# Mutating a minibinder against an Emericellopsis Cyanovirin-N domain-containing protein

The target was a Cyanovirin-N domain-containing protein from Emericellopsis, possibly just one domain of it.

Target sequence: MKLSVSVPLSLLSLAACVRAGFEATCKDIKITGTGVITAHCDDGNGGSNDTSLDLKDCYTYYDEELITIGDGHLPDLCRECSIVMKPGDIWPADVAWVRCYCEGGWREVNTHNEVQNTYGVLECPYARHPVC

Starting binder: NRQEEQDRRVLQLGVKVMREFLASALGDPKAAEILREAIEYLSRAKSLEDVDDETARELLKFAEDYAERTGNKKAKKLAKFFKLLLYMKERRRQ

The predicted pose of the binder on its target:
């Protein structure tokens, strides 16, 4: 018997993290070196759609971190972006982290918190951030 | 509204960074006075357009000069903030 139950989860946090992200409803998830995600995503009506999202609209590089402010200068300061599937900040399932080389260091951000598939379209809405 | 939320986040970041710098510079009365006034100025803004470009460039120069003279890391962080702010304002004009 092994119990890994030392981390309490509220029902609200659990529901938000199940609905967050795009990994469960998209396939062929790729990213360019400058931070453009592409994927083939379910449209919620039995079909699917090829979609892309430029992460400069979701994140910027600031002071050694990728932060959740869009319209920044991500592609000017970051390169060699890739996707790493691993557990979230508190959510134990594998989620899509984006890893980029920015100003002499590797920086990562958990895109499960910001990026979603909205009826076959990848987007990062300005609404509330779950921490997953 | 997406742009309003992004502007709010940028302005909140700026105020936070200035407060951190102020905390590190309380032993410097001239810098502390400038930072208190800058915090009040930025706190009144509701959009990036409310922040005058000339004022932002003056605060950028202040932070850069302070960081160069003192090695203060919080001043360097504030300089990076105003570079970001000015970049975002310029992109919106394009």
């Amino acid at each position: 018997m092994k119990l890994s139950v030392s981390v309490p989860l509220s029902l609200l946090s659990l529901a938000a993290c199940v609905r967050a992200g795009f990994e469960a409803t998209c396939k062929d998830i790729k990213i360019t070196g400058t931070g453009v995600i592409t994927a083939h995503c379910d449209d919620g009506n039995g079909g699917s759609n090829d979609t892309s999202l430029d992460l400069k609209d979701c994140y910027t590089y600031y002071d050694e971190e990728l932060i959740t402010i869009g319209d920044g200068h991500l592609p000017d300061l970051c390169r060699e972006c890739s996707i790493v599937m691993k557990p979230g900040d508190i959510w134990p399932a594998d989620v899509a982290w984006v890893r980029c080389y920015c100003e002499g260091g590797w920086r990562e951000v958990n895109t499960h918190n910001e990026v979603q598939n909205t009826y076959g379209v990848l987007e990062c809405p300005y609404a509330r951030h779950p921490v997953c | 509204n997406r742009q309003e939320e992004q502007d709010r986040r940028v302005l909140q970041l700026g105020v936070k960074v200035m407060r951190e710098f102020l905390a590190s510079a309380l032993g410097d009365p001239k810098a502390a006075e400038i930072l208190r006034e800058a915090i009040e100025y930025l706190s009144r803004a509701k959009s990036l357009e409310d922040v005058d470009d000339e004022t932002a460039r003056e605060l950028l120069k202040f932070a850069e000069d302070y960081a160069e003279r003192t090695g203060n890391k919080k001043a360097k962080k504030l300089a990076k903030f105003f570079k970001l702010l000015l970049y975002m304002k310029e992109r919106r004009r394009q």

All structures and binding changes here were predicted by a computational model, and none was measured.

## Step 1: R2A

The binder's Arg2, in helix 1, hydrogen-bonded to the backbone of target Asp57 and Cys124 and rested against Tyr126. Replacing it with alanine was predicted to weaken binding. Ala2 only grazed target Pro125 and Tyr126. New contacts from binder Gln6 to Tyr126 and binder Tyr87 to Asp71 did not compensate, probably because a methyl group can neither reach those backbone atoms nor donate hydrogen bonds.

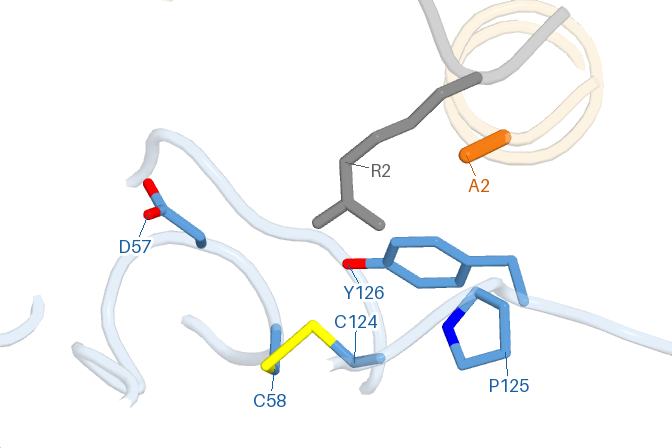
R2A near target Asp57, Cys124 and Tyr126, with the old side chain in gray, the new one in orange and target residues in blue. Each close-up shows one of several predicted models, with close polar atoms joined by dashes; the text follows the consensus of the predictions, so the two can differ.

## Step 2: K80E

In binder helix 4, Lys80 lay against target Tyr62 and formed a salt bridge with Asp63. The charge reversal to glutamate underperformed in silico. Glu80 hardly met Tyr62, the salt bridge disappeared, and binder Arg2 lost its bond to Cys124. Putting one carboxylate near another likely turned attraction into repulsion.

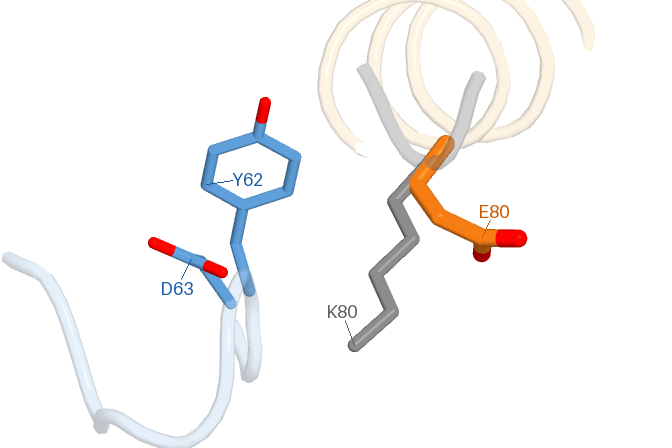
K80E beside target Tyr62 and Asp63.

## Step 3: R9S

Arg9, in binder helix 1, hydrogen-bonded to the backbone of target Thr68 and Tyr126 while packing against Ile69. With serine there, predicted binding was reduced. Ser9 kept only a faint contact with Ile69. Arginine had linked two separate target loops, and serine was presumably too short to span them.

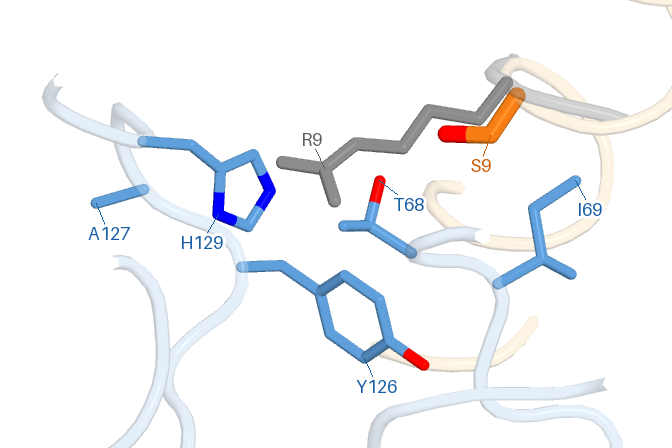
R9S with target Thr68, Ile69, Tyr126 and Ala127.

## Step 4: K77W

The binder's Lys77, in helix 4, hydrogen-bonded through its backbone to target Tyr62, packed against Tyr62 and Asp63, and formed a salt bridge with Asp63. Tryptophan brought a large predicted loss. The model found no reliable arrangement for the complex, so new contacts could not be read. Losing a flexible, positive partner for Asp63 was a plausible cause.

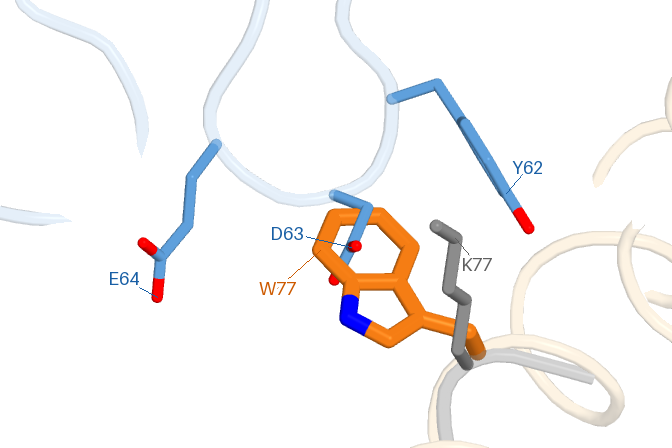
K77W laid onto the earlier design's pose, near target Tyr62, Asp63 and Glu64.

## Step 5: R2S

Serine was next in place of binder Arg2, the residue that bonded to the backbone of target Asp57 and Cys124 and leaned on Tyr126. This variant ranked lower than the working design. Ser2 merely brushed Tyr126. Together with the alanine result, this suggested that the position needed reach, which a small hydroxyl could not supply.

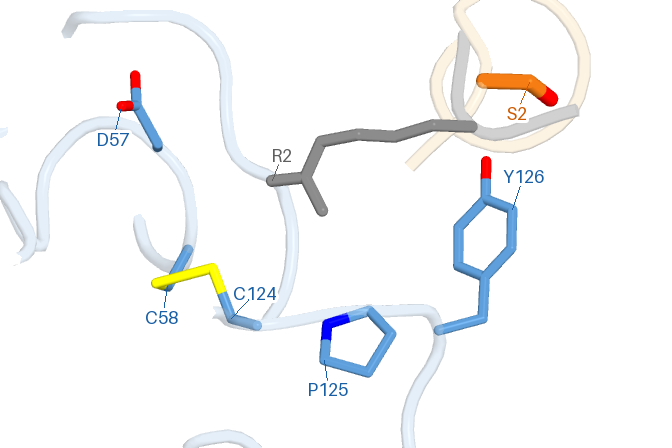
R2S near target Asp57, Cys124 and Tyr126.

## Step 6: K77V

This mutation put valine in place of binder Lys77, which contacted target Tyr62 and paired with Asp63. It was predicted to weaken binding severely. Again, no trustworthy complex emerged. A large and a small hydrophobic residue had now fared alike, pointing more to the loss of lysine's charge and flexibility than to bulk alone.

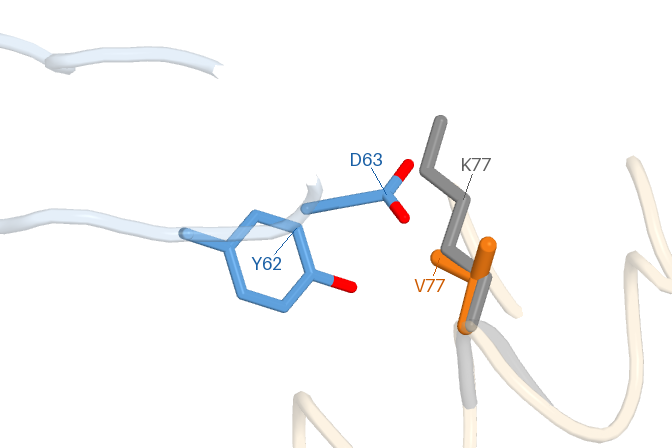
K77V overlaid on the earlier design's pose, beside target Tyr62 and Asp63.

## Step 7: L13F

Leu13, in binder helix 1, packed against Tyr62 on a target strand. Phenylalanine at this position ranked far lower. The model could not place the binder with confidence, leaving the cause uncertain. Both residues are hydrophobic, so shape may have mattered, with a broad, rigid ring unable to fit where leucine had.

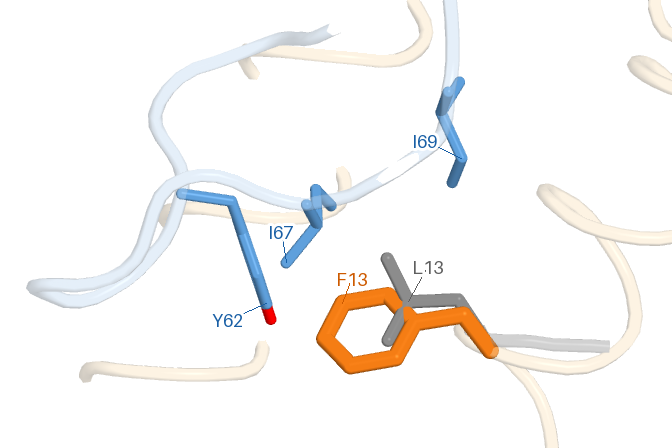
L13F superimposed on the earlier design's pose, with target Tyr62, Ile67 and Ile69.

## Step 8: E5F

The binder's Glu5, in helix 1, rested against target Tyr126. After a change to phenylalanine, predicted binding was essentially unchanged. Phe5 packed against both Tyr126 and Ala127, but the added surface apparently offered no net advantage over glutamate. The starting sequence remained the working design.

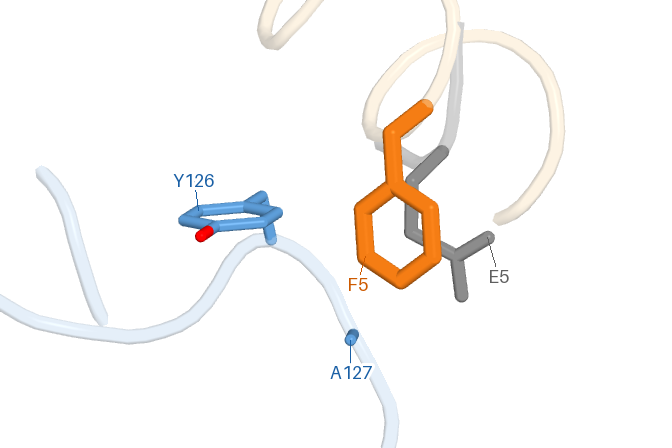
E5F next to target Tyr126 and Ala127.

## Step 9: F81K

Phe81, in binder helix 4, was another residue pressed against target Tyr62. Exchanging it for lysine produced a steep predicted loss. No dependable binding geometry was found. The site probably needed an aromatic surface against the tyrosine, and a charged chain would be costly to bury there, even though lysine suited nearby positions 77 and 80.

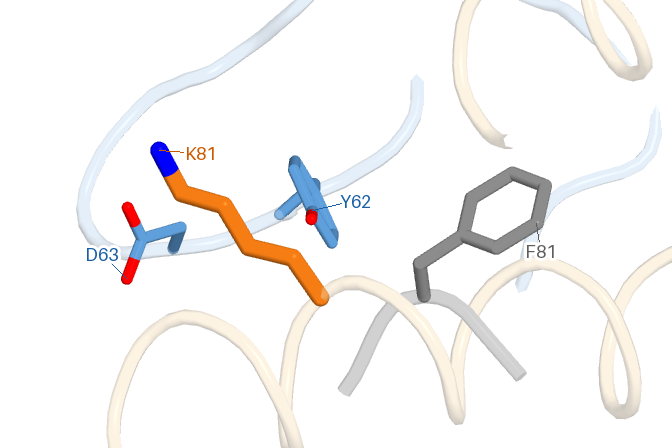
K81 from F81K, laid onto the earlier design's pose near target Tyr62 and Asp63.

## Step 10: E5Y

Tyrosine replaced binder Glu5 at its contact with target Tyr126. The variant ranked about level with the working design and was not kept. Tyr5 packed against Tyr126 and hydrogen-bonded to its backbone. Binder Leu13 also picked up Ile69, while Arg2 stopped packing against Tyr126, so the gains and losses may have cancelled.

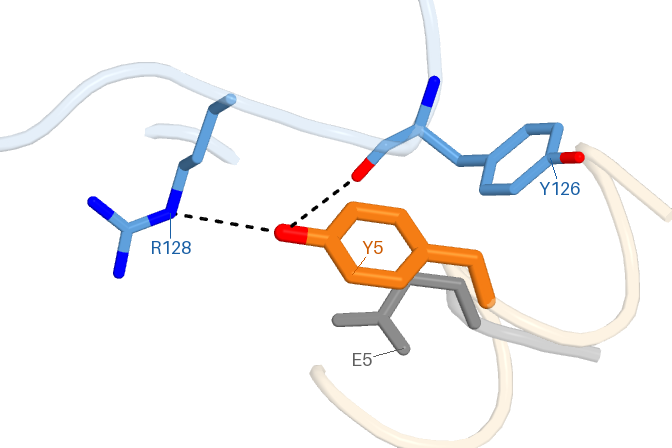
E5Y with target Tyr126 and Arg128.

## Step 11: P29E

Pro29, in binder helix 2, had no consistent contact with the target. Mutating it to glutamate left predicted binding much the same. Glu29 also stayed clear of the target, which likely explained the indifference. The mutation was not carried forward.

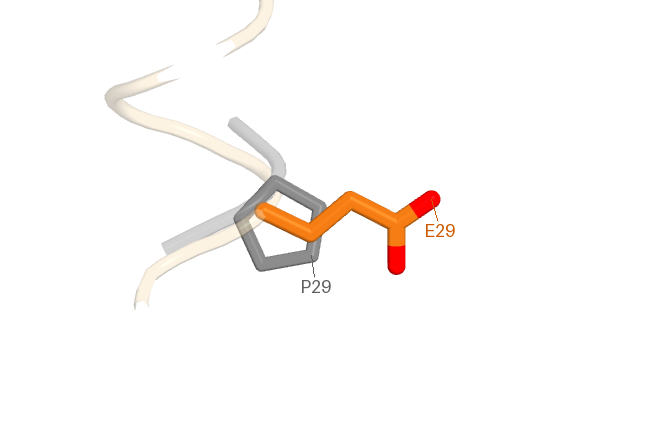
P29E, with no target residue close enough to be drawn.

## Step 12: Y87N

The binder's Tyr87, in helix 4, lay against Gly72 and His73 in a target loop. Substituting asparagine was predicted to strengthen binding, and Y87N joined the working design. Asn87 still packed against His73 and now hydrogen-bonded to it. Elsewhere, binder Gln6 bonded to target Tyr126, Arg9 formed a salt bridge with Glu114, and Arg91 met Asp71. The compact amide may have suited this polar loop better than a ring, letting the whole binder settle differently.

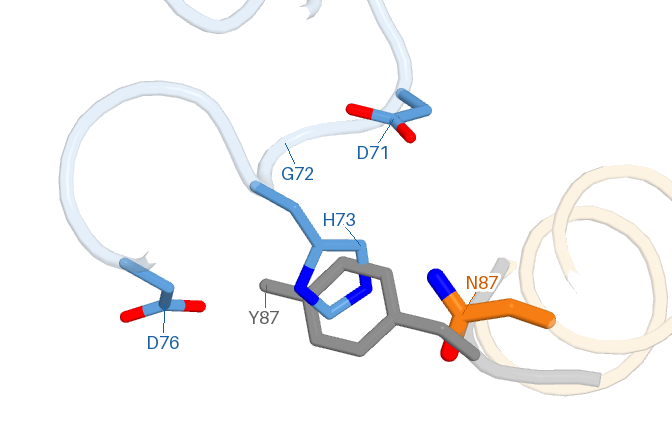
Y87N near target Asp71, Gly72, His73 and Asp76.

## Step 13: E5Q

With Asn87 in place, binder Glu5 still packed against target Tyr126. Its neutral counterpart, glutamine, gave a predicted loss. Gln5 kept that packing, but binder Arg8 lost contact with target Arg128, and Arg9 lost both its Ile69 packing and its Glu114 salt bridge. In this version of the interface, the negative charge may have helped binder and target arginines sit close together.

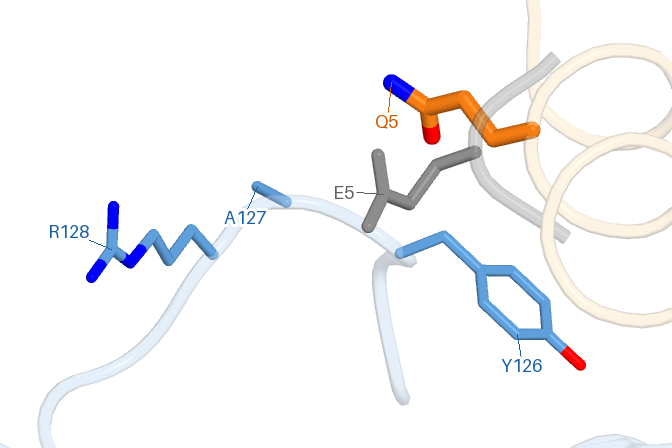
E5Q beside target Tyr126, Ala127 and Arg128.

## Step 14: E5P

Proline was then tried in place of binder Glu5, against target Tyr126. Predicted binding was sharply reduced. Pro5 scarcely reached Tyr126, and binder Gln6, Arg8 and Arg9 lost their packing against Tyr126, Arg128 and Ile69, respectively. Besides removing the charge, proline lacks a backbone NH and may have distorted the start of helix 1.

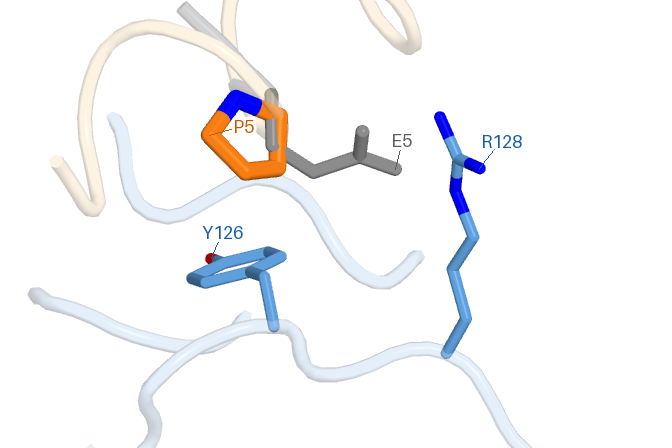
E5P near target Tyr126 and Arg128.

## Step 15: R9T

By now binder Arg9 hydrogen-bonded to both the backbone and side chain of target Thr68, packed against Ile69 and Tyr126, and paired with Glu114. Threonine underperformed by a wide margin in silico. Thr9 retained only the Ile69 packing, while binder Gln6 lost its bond to Gly70 and Arg8 left Arg128. As with serine, a short hydroxyl side chain seemed unable to replace arginine's length and charge.

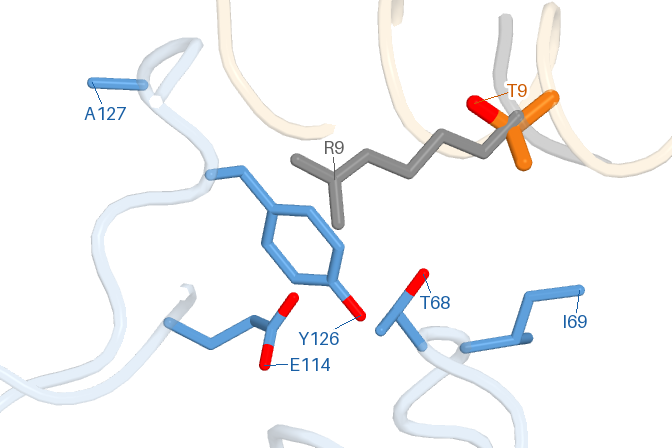
R9T with target Thr68, Ile69, Glu114 and Tyr126.

## Step 16: E5Y

Tyrosine again replaced binder Glu5 next to target Tyr126, this time in the design carrying Y87N. It ranked far lower than the working design. Tyr5 made only glancing contact with Tyr126 and Arg128. Binder Gln6 lost its hydrogen bond and packing with Tyr126, and Arg8 lost Arg128. Since the same mutation had been neutral in step 10, the interface after Y87N apparently depended more on glutamate or accommodated a ring less well.

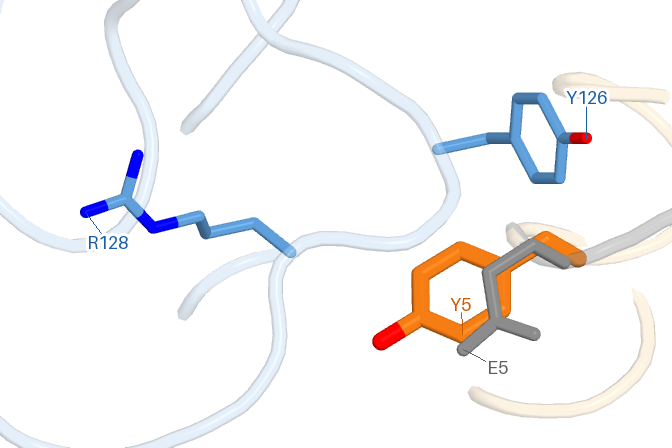
E5Y in the Y87N design, beside target Tyr126 and Arg128.

## Step 17: Q6K

Gln6, in binder helix 1, hydrogen-bonded to the backbone of target Gly70 and both bonded to and packed against Tyr126. Lysine delivered a predicted gain, so the working design became Q6K/Y87N. Lys6 kept the Gly70 bond and Tyr126 packing but gave up the hydrogen bond to Tyr126, while binder Arg9 gained one to the Ala127 backbone. A charged amine may have been a better partner for the Gly70 carbonyl, particularly with acidic Asp57 nearby, although no salt bridge was seen.

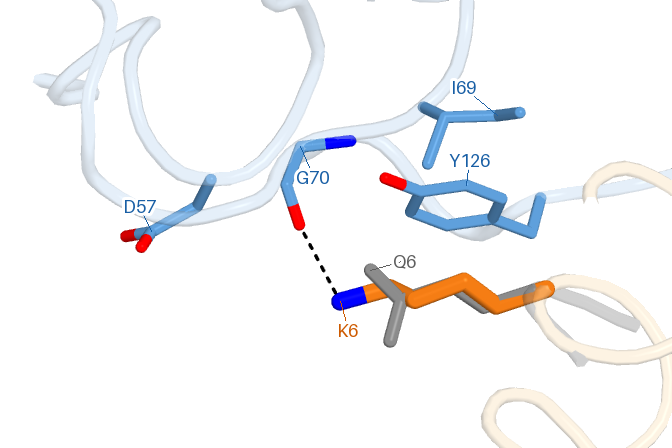
Q6K among target Asp57, Ile69, Gly70 and Tyr126.

## Step 18: F81Y

Binder Phe81, which packed against target Tyr62, gained a hydroxyl by becoming tyrosine. Predicted binding showed no real change, and the mutation was left out. Tyr81 kept the Tyr62 contact without adding a hydrogen bond to the target, while binder Lys80 stopped packing against Asp63. Set beside F81K, this suggested that the aromatic ring was what counted.

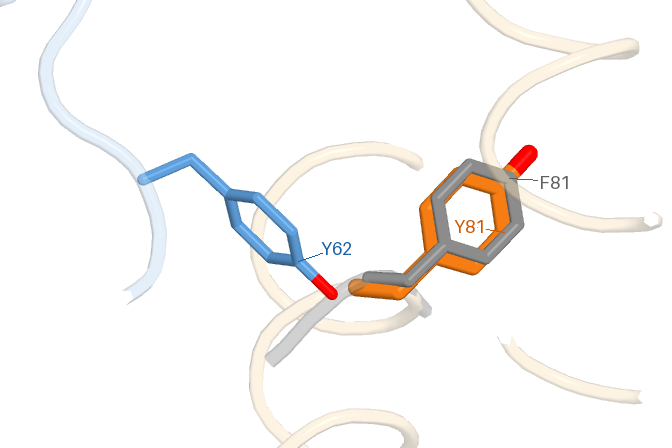
F81Y against target Tyr62.

## Step 19: L84I

Leu84, in binder helix 4, packed against target Asp71. Its isomer isoleucine was predicted to weaken binding greatly. Ile84 touched Thr60 and Tyr62 as well as Asp71, but helix 1 changed its grip. Binder Lys6 traded its Gly70 backbone bond for one to Cys124, Arg2 lost its own bond to Cys124, and Glu5 stopped packing against Arg128. Branching closer to the backbone may have shifted the binder, so that extra local contact came at a cost elsewhere.

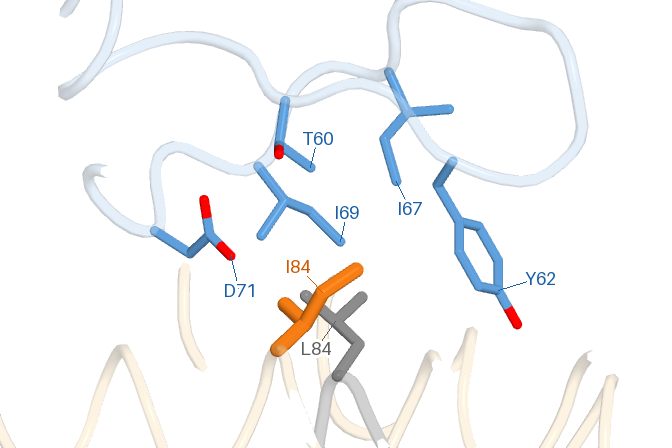
L84I with target Thr60, Tyr62, Ile67, Ile69 and Asp71.

## The final design

The best design overall was Q6K/Y87N. It ranked far higher than the starting binder, and its interface was predicted with confidence.

Final binder: NRQEEKDRRVLQLGVKVMREFLASALGDPKAAEILREAIEYLSRAKSLEDVDDETARELLKFAEDYAERTGNKKAKKLAKFFKLLLNMKERRRQ

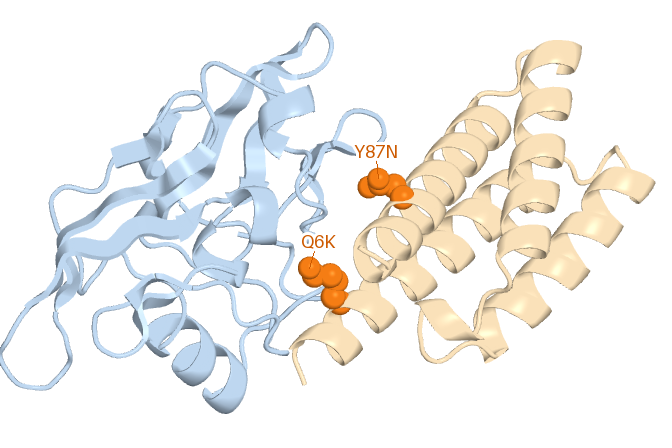
The whole final complex, with the target in pale blue, the binder in pale orange and the side chains that differ from the start as orange spheres.

## What this target wants from a binder

Along binder helix 1, the predictions favor long, positive side chains that reach the backbone of the target's loops: Arg2 to Cys124, Lys6 to Gly70, and Arg9 to Thr68 and Ala127. All of them also pack against target Tyr126, and Arg9 pairs with Glu114. Glutamate is favored at position 5, where it formed a salt bridge with target Arg128 in the final design, close to binder Arg8.

Around target Tyr62 and Ile69, they favor hydrophobic residues of the existing shapes: leucine at binder position 13 and phenylalanine or tyrosine at 81. Val10 and Met88 covered Ile69, although neither was varied. On helix 4, the preferences also include lysines at 77 and 80 facing target Asp63, leucine at 84 against Asp71, and asparagine at 87 to hydrogen-bond with His73.

The predictions argue against short side chains at binder positions 2 and 9, hydrophobic replacements at 77, an acid at 80 and lysine at 81. With Asn87 present, they also disfavor glutamine, proline and tyrosine at 5. Even seemingly conservative swaps such as L13F and L84I carried large predicted losses, so shape deserves as much attention as hydrophobicity.